Researcher: The target is a DUF501 domain-containing protein from Aquificota, possibly just one domain of it.

Its sequence: MKIEVVENPIVVFENGIYRPEPTRFWILEPELKKAVSKLESEGYIKKLSEEITKDEELFNFFVSLHEKEVKKREEILKRDFPEIYHGQGKWDMVCKKVLLDKNIGIGGIRNFRTKPFKVRCLHLWTAYHLGDEEFKNPIGEFVLSKI

Our starting 94-residue minibinder: QTNKEILEELFEQVILVFSSDDEETEELAEEVVKDLSKFLKKNGEYEKLKLLQSFYYKYKQELKENKGSYSSDESNEIKQDFAFEVLGIILDLL

Predicted starting complex, target first:
């Protein structure tokens, strides 16, 4: 139970091909996963989206987290998968189209500079909150305060 | 508009589904399936058409089973699996 989240590589080798994975952190611990899912069923995704959309300072904070993720993904791809970064194969190009697109942020969320704020799921923000000090965030704080 | 150009447009549309984050992406997936199905029929690719239909059916069933969402992580994985399968069809034709 002490391993709450897992960091996955941004590229997974699966069935003989490379698959991009823009989400780096996942909740591993089953009880936490279930508790977060219960909060989602209580309508907090929509509530948080509305609250963050209305709060300009908070919205811009989340934009900065997305921007940070965009840069981090490129650094990781160059460092850990140089063969894909420099490659021109079919699946190299798929990986680069997903992982290097500056309009794609945390968890693959697109158009994160445009309102309304996109939560996607509470698991995502909780996983990043727990997985990396640079990605501590108010959604993760909220979720953890409720469980 | 050439077959290659059509396939390249569909490829870009599937990349959007693959990087998806909501109901708008589900609508895009439906549009891609519709357009790719039309392309496959027109070009006599009936085996690939059956494959696409099976991928879309599986995708819709898995989404339905996870509707009401105990975990949006599972919904995102389902969308990415579907997009990955459809990209395989398109890339085989390119």
């Amino acid at each position: 139970m002490k391993i709450e989240v897992v960091e996955n590589p941004i590229v997974v080798f699966e069935n003989g091909i490379y698959r991009p994975e823009p989400t780096r952190f996942w909740i591993l611990e089953p009880e936490l996963k279930k508790a977060v899912s219960k909060l989602e069923s209580e309508g907090y995704i929509k509530k948080l989206s509305e609250e963050i959309t209305k709060d300009e300072e908070l919205f811009n904070f989340f934009v900065s987290l997305h921007e940070k993720e965009v840069k981090k993904r490129e650094e990781i791809l160059k460092r850990d998968f140089p063969e894909i970064y420099h490659g021109q194969g079919k699946w190299d190009m798929v990986c680069k189209k997903v992982l290097l697109d500056k309009n794609i942020g945390i968890g693959g969320i697109r158009n994160f500079r445009t309102k309304p704020f996109k939560v996607r799921c509470l698991h995502l923000w909780t996983a990043y909150h727990l997985g990396d000090e640079e990605f501590k965030n108010p959604i993760g704080e909220f979720v953890l305060s409720k469980i | 508009q050439t077959n290659k150009e059509i396939l390249e447009e569909l490829f870009e549309q599937v990349i959007l589904v693959f990087s998806s984050d909501d109901e708008e992406t589900e609508e895009l997936a439906e549009e891609v399936v519709k357009d790719l199905s039309k392309f496959l029929k027109k070009n006599g690719e009936y085996e690939k058409l059956k494959l696409l239909q099976s991928f879309y059916y599986k995708y819709k069933q898995e989404l339905k089973e996870n509707k009401g969402s105990y975990s949006s992580d599972e919904s995102n994985e389902i969308k990415q699996d579907f997009a990955f399968e459809v990209l395989g069809i398109i890339l085989d034709l390119l």

What is the site like?

Modeller: The target offers nonpolar surface around Trp91, Val94 and Val98, which the binder's first and fourth helices cover, and a patch around Trp26, Cys121 and His123, which meets the start of the fourth helix. Basic target residues, including Arg19, Lys97 and Arg120, also line the site. All structures here, and all verdicts on binding, are computed rather than measured.

Researcher: Call the best design so far the template, beginning with this one. What do Phe18Asn, Tyr70Ile and Ser72Thr do to it?

Modeller: The modelled interaction gets weaker. In the template, binder Phe18 rests against target Pro20 and Val98, Ser72 hydrogen-bonds to target Glu40, and Tyr70 has no lasting partner. Asparagine probably suits that nonpolar spot poorly, but this design cannot be placed reliably, so the cause is uncertain.

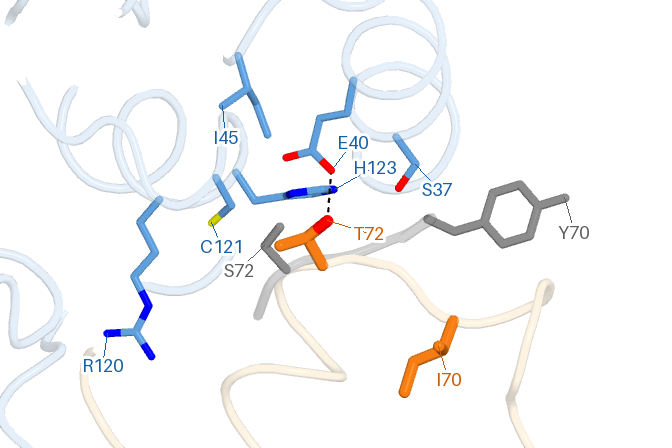
Ser72Thr and Tyr70Ile near target Glu40, Cys121 and His123, with old side chains gray, new ones orange and target residues blue. In every panel, a dashed line is a polar contact in that particular model; only those that persist from model to model count as bonds in the text.

Researcher: What about Glu12Ile with Glu77Pro?

Modeller: That is a poorer predicted binder, with no dependable pose. Isoleucine cannot keep binder Glu12's salt bridge to target Lys97. Glu77 only grazes target Arg19, but proline lacks a backbone amide hydrogen and may disturb the fourth helix. Either replacement could be responsible.

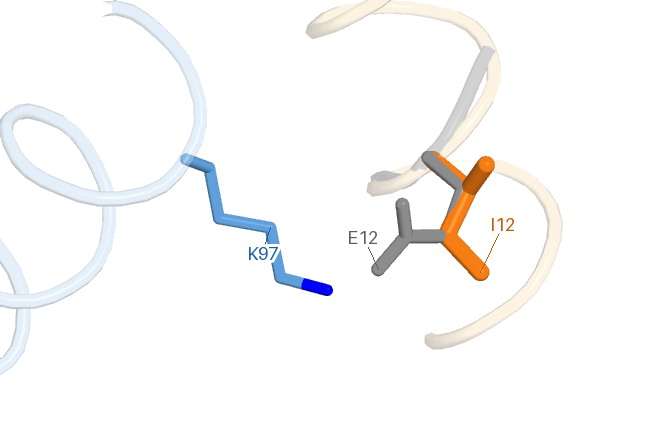
Glu12Ile beside target Lys97, with the variant laid onto the template's pose.

Researcher: And Ile15Leu, Ser20Thr and Phe84Glu?

Modeller: Together they are predicted to be damaging. Binder Ile15 normally touches target Val98, Ser20 is peripheral, and Phe84 lies against target Ile17, Arg19 and Trp91. Trading that ring for a carboxylate plausibly sacrifices nonpolar packing, though the new arrangement is too uncertain to tell.

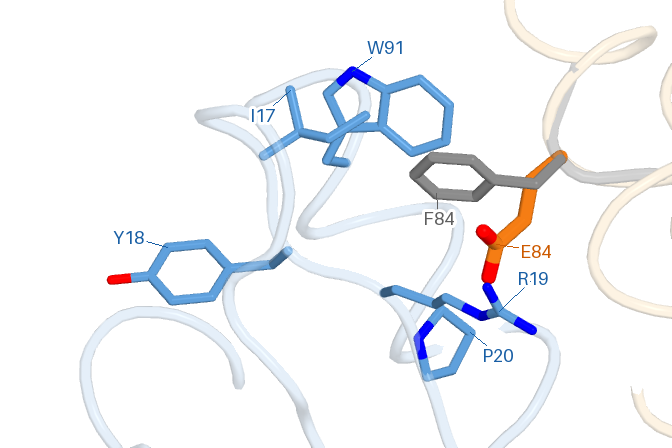
Phe84Glu near target Ile17, Arg19 and Trp91, superimposed on the template's pose.

Researcher: How do Gln1Met, Asp73Leu and Lys79Arg fare?

Modeller: The modelled interaction gets much stronger, and this design becomes the template. Binder positions 1 and 79 make no stable target contact before or after. Asp73 lies against target Trp26 and His123, whereas Leu73 meets Trp26 and Cys121. Leucine probably covers this patch without the cost of stripping water from a charge, although it is not tested alone. The binder also gains contacts from Ile15 to target Val94, Ser19 to Val98 and Ser20 to Arg110, while Leu16 leaves Arg110.

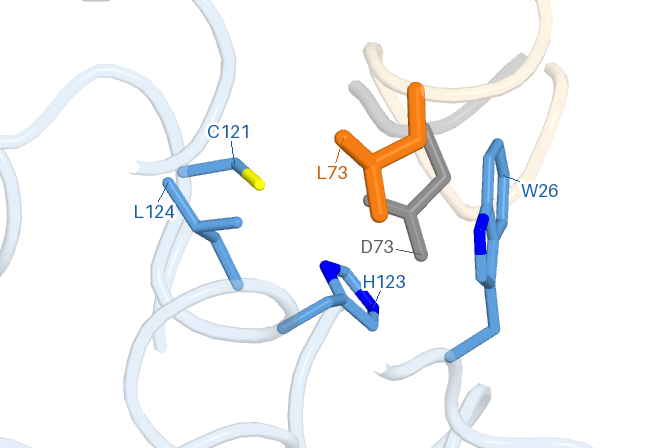
Asp73Leu among target Trp26, Cys121, His123 and Leu124.

Researcher: What happens with Glu12Lys, Asp21His and Phe84Arg?

Modeller: The design is a far poorer predicted binder, and it sits differently. Binder residue 21 abandons target Gly108 and Arg120 for the Trp26 patch, while Lys12 pairs with target Asp101 instead of Lys97. Arg84 loses the ring's packing and reaches target Glu14, but lies near the similarly charged Arg19. With so much rearranged, no single replacement can be blamed.

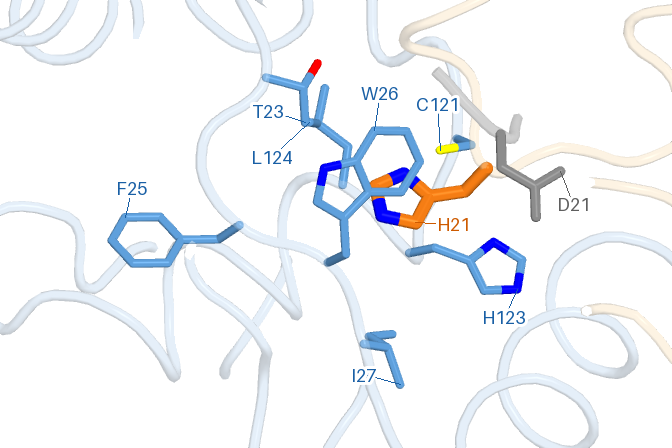
Asp21His with target Trp26, Cys121, His123 and Leu124, the old binder laid onto the new pose.

Researcher: What about Asp21Asn and Leu73Met?

Modeller: The pair is predicted to be advantageous, and both enter the template. In the binder's loop, Asn21 keeps the backbone hydrogen bonds to target Gly108 and Arg120, exchanging the Arg120 salt bridge for a hydrogen bond. Met73 retains target Trp26 and Cys121 and adds His123 and Leu124, suggesting that a longer, flexible side chain fills the patch more completely. Binder Asp22 also gains a salt bridge to target Lys118, while Tyr70 leaves target Ser37. The two replacements' contributions cannot be separated.

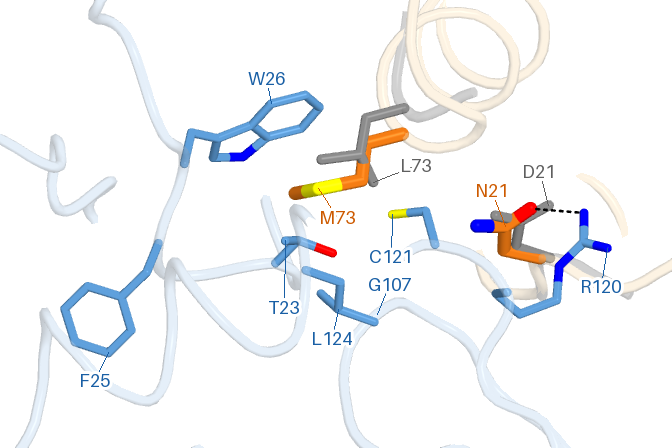
Leu73Met and Asp21Asn with target Trp26, Arg120, Cys121 and Leu124.

Researcher: And Tyr70Gly with Met73Gln?

Modeller: The modelled interaction gets much weaker. Binder position 70 has no regular partner either way. Gln73 still touches target Trp26 and hydrogen-bonds to the Ile27 backbone, but loses Cys121, His123 and Leu124. Glutamine is about as long as methionine, so nonpolar character seems to matter as well as reach.

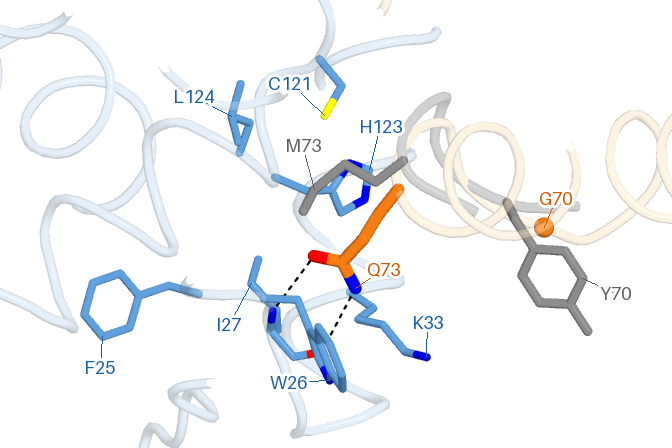
Met73Gln and Tyr70Gly near target Trp26, Ile27, Cys121 and His123.

Researcher: What do Glu12Arg and Leu16Asp do?

Modeller: They are predicted to be severely damaging. Binder Arg12 loses the salt bridge and packing with target Lys97, which it would tend to repel. Leu16 leans on target Arg110, but Asp16 hardly reaches it despite the opposite charge. The pose shifts, and binder Ile15 loses target Val94 and Lys97, suggesting a loosened first helix.

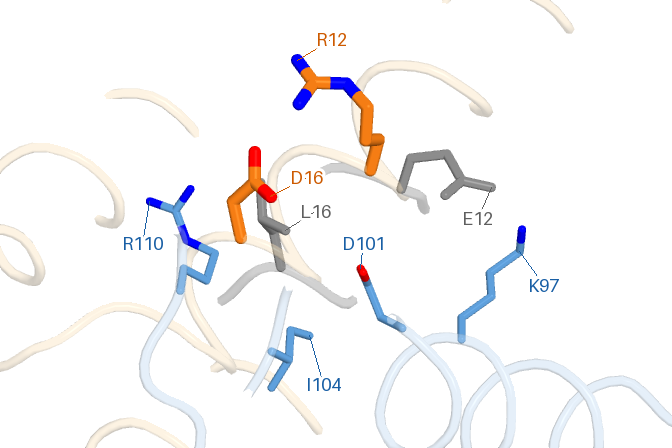
Leu16Asp and Glu12Arg with target Lys97, Asp101, Ile104 and Arg110.

Researcher: How about Ser19Ala, Ser71Asn and Glu77Arg?

Modeller: They are predicted to be tolerated, with no clear gain, so the template stays. Binder Ala19 keeps target Val98, Asn71 keeps His123, and Arg77 keeps Trp26. Arg77 also forms a salt bridge with target Glu21 while approaching the positive Arg19, effects that may cancel. Binder Asp22 loses its bridge without evident cost.

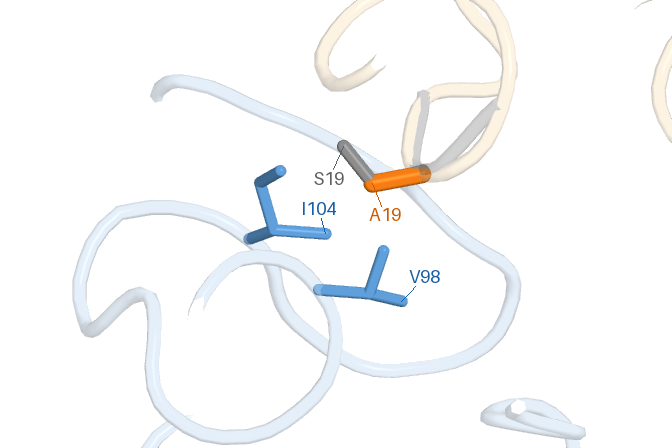
Ser19Ala beside target Val98 and Ile104.

Researcher: And Ser71Asn and Glu77Arg with Glu74Asp?

Modeller: Predicted binding is about the same, and the template is retained. Binder Asn71 and Arg77 behave as before. Asp74, though shorter than glutamate, preserves the salt bridge to target Lys33, so either acid appears to serve.

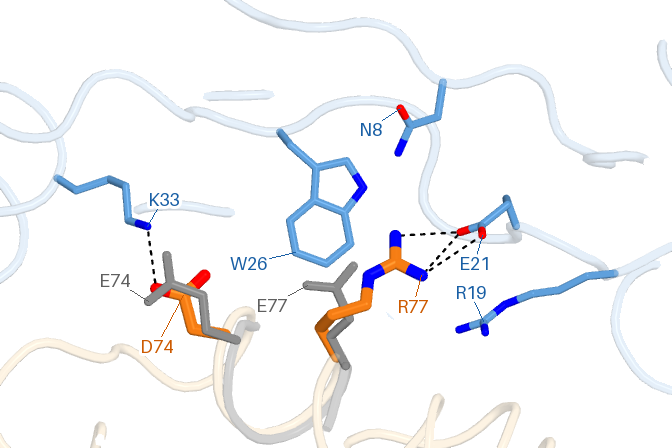
Glu77Arg and Glu74Asp with target Arg19, Glu21, Trp26 and Lys33.

Researcher: What comes of Ser19Lys with Phe84Arg?

Modeller: It is a poorer predicted binder. Binder Lys19 keeps target Val98 and adds Ile104 and a salt bridge to Asp101. Arg84 still touches target Arg19 and Trp91, but loses Ile17 and puts positive charge beside Arg19. That mismatch may outweigh the new contacts.

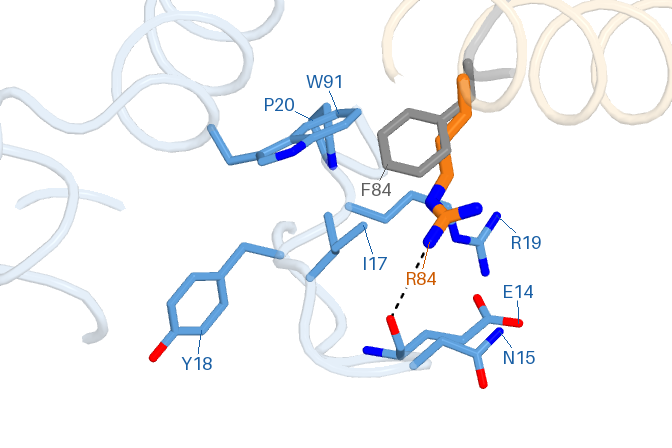
Phe84Arg among target Ile17, Arg19 and Trp91.

Researcher: What if Phe84Arg comes with Leu16Ile and Leu91Arg?

Modeller: The modelled interaction gets far weaker, and no trustworthy pose emerges. In the template, binder Leu16 meets target Arg110, and Leu91 nestles against target Lys90 and Trp91. Arginines at 84 and 91 would bring positive charge to nonpolar contacts flanked by basic residues, a plausible but unconfirmed explanation.

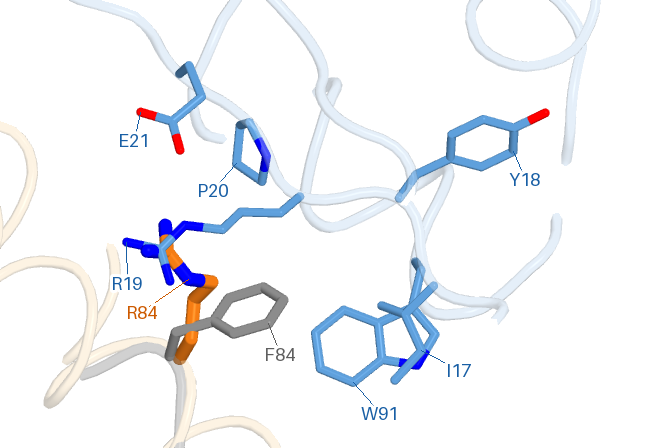
Phe84Arg near target Ile17, Arg19 and Trp91, overlaid on the template's pose.

Researcher: How does Ser71Trp with Met73Val fare?

Modeller: This design is a much poorer predicted binder. Binder residue 71 switches from target His123 to Cys121, and Val73 retains only target Trp26. Valine is nonpolar but apparently too short to span the patch, and the bulky tryptophan does not make up for it.

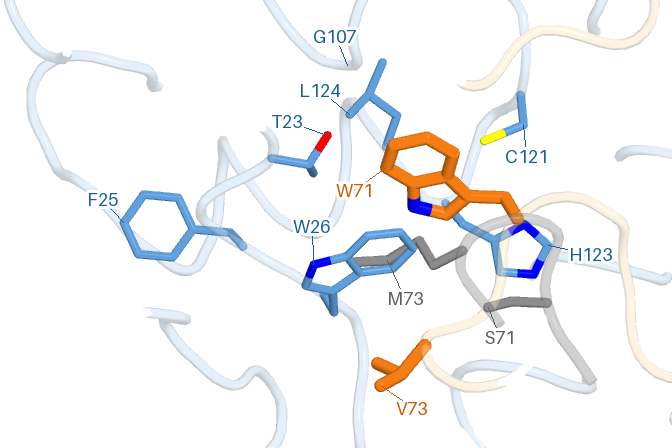
Met73Val and Ser71Trp with target Trp26, Cys121 and His123, the old binder laid onto the new pose.

Researcher: And Tyr70Gly with Glu77Arg?

Modeller: The modelled interaction is essentially unchanged, so the template stands. Binder Gly70 has no stable contact, and Arg77 again lies near target Glu21, Arg19 and Trp26. Since glycine is tolerated here, Met73Gln is the likelier cause of the earlier loss involving Tyr70Gly.

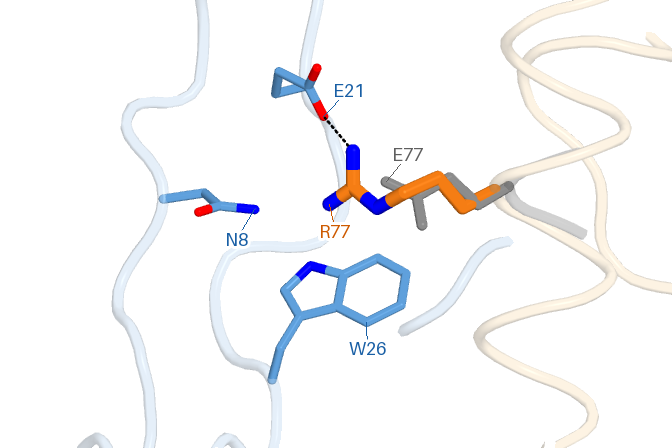
Glu77Arg beside target Asn8, Glu21 and Trp26.

Researcher: What about Glu23Val, Met73Ala and Gln80Met?

Modeller: They are predicted to be highly damaging. Binder Val23 loses a marginal contact with target Arg120, and Met80 settles against target Glu21 and Pro22. Ala73 reaches only target Trp26, and binder Asn21 loses its backbone bond to target Gly108. Uncovering Cys121, His123 and Leu124 probably contributes, as with glutamine and valine.

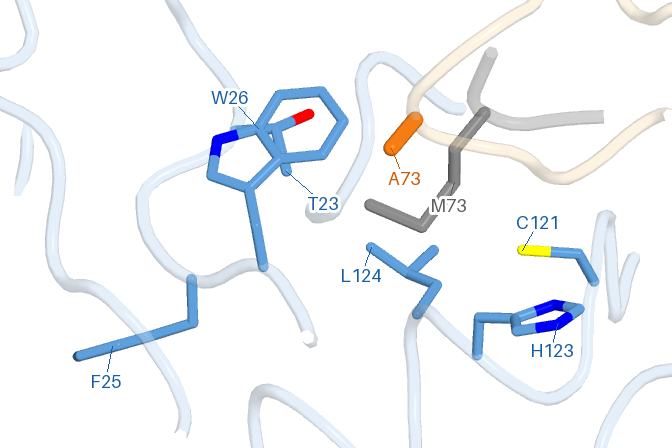
Met73Ala with target Trp26, Cys121, His123 and Leu124.

Researcher: Which design is best overall?

Modeller: The one carrying Gln1Met, Asp21Asn, Asp73Met and Lys79Arg. It is a far better predicted binder than the start, with a confidently modelled interface.

Its sequence: MTNKEILEELFEQVILVFSSNDEETEELAEEVVKDLSKFLKKNGEYEKLKLLQSFYYKYKQELKENKGSYSSMESNEIRQDFAFEVLGIILDLL

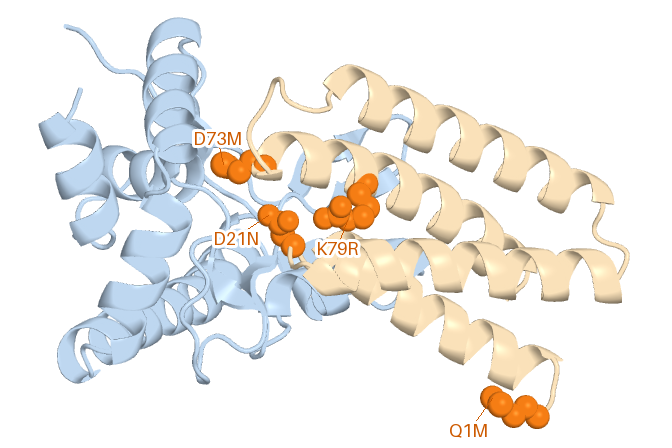
The whole final complex, with the target pale blue, the binder pale orange and side chains that differ from the start as orange spheres.

Researcher: So what does this target want from a binder?

Modeller: The predictions favor a long, flexible, nonpolar side chain at binder position 73, with methionine spanning target Trp26, Cys121, His123 and Leu124. They favor keeping binder Phe84, Leu87 and Leu91 around target Trp91, Phe11, Ile15 and Phe18 over target Val94 and Val98, and Leu16 against target Arg110. Polar support comes from binder acids at 12, 74 and 81, facing target Lys97, Lys33 and Arg19 respectively, and from Asn21 hydrogen-bonding to target Gly108 and Arg120.

Binder positions 19, 70, 71 and 77 accept some variation. The predictions disfavor short or polar residues at 73, either charge at 84, and losing the acid at 12, although each of these lessons is inferred from replacements made in combination.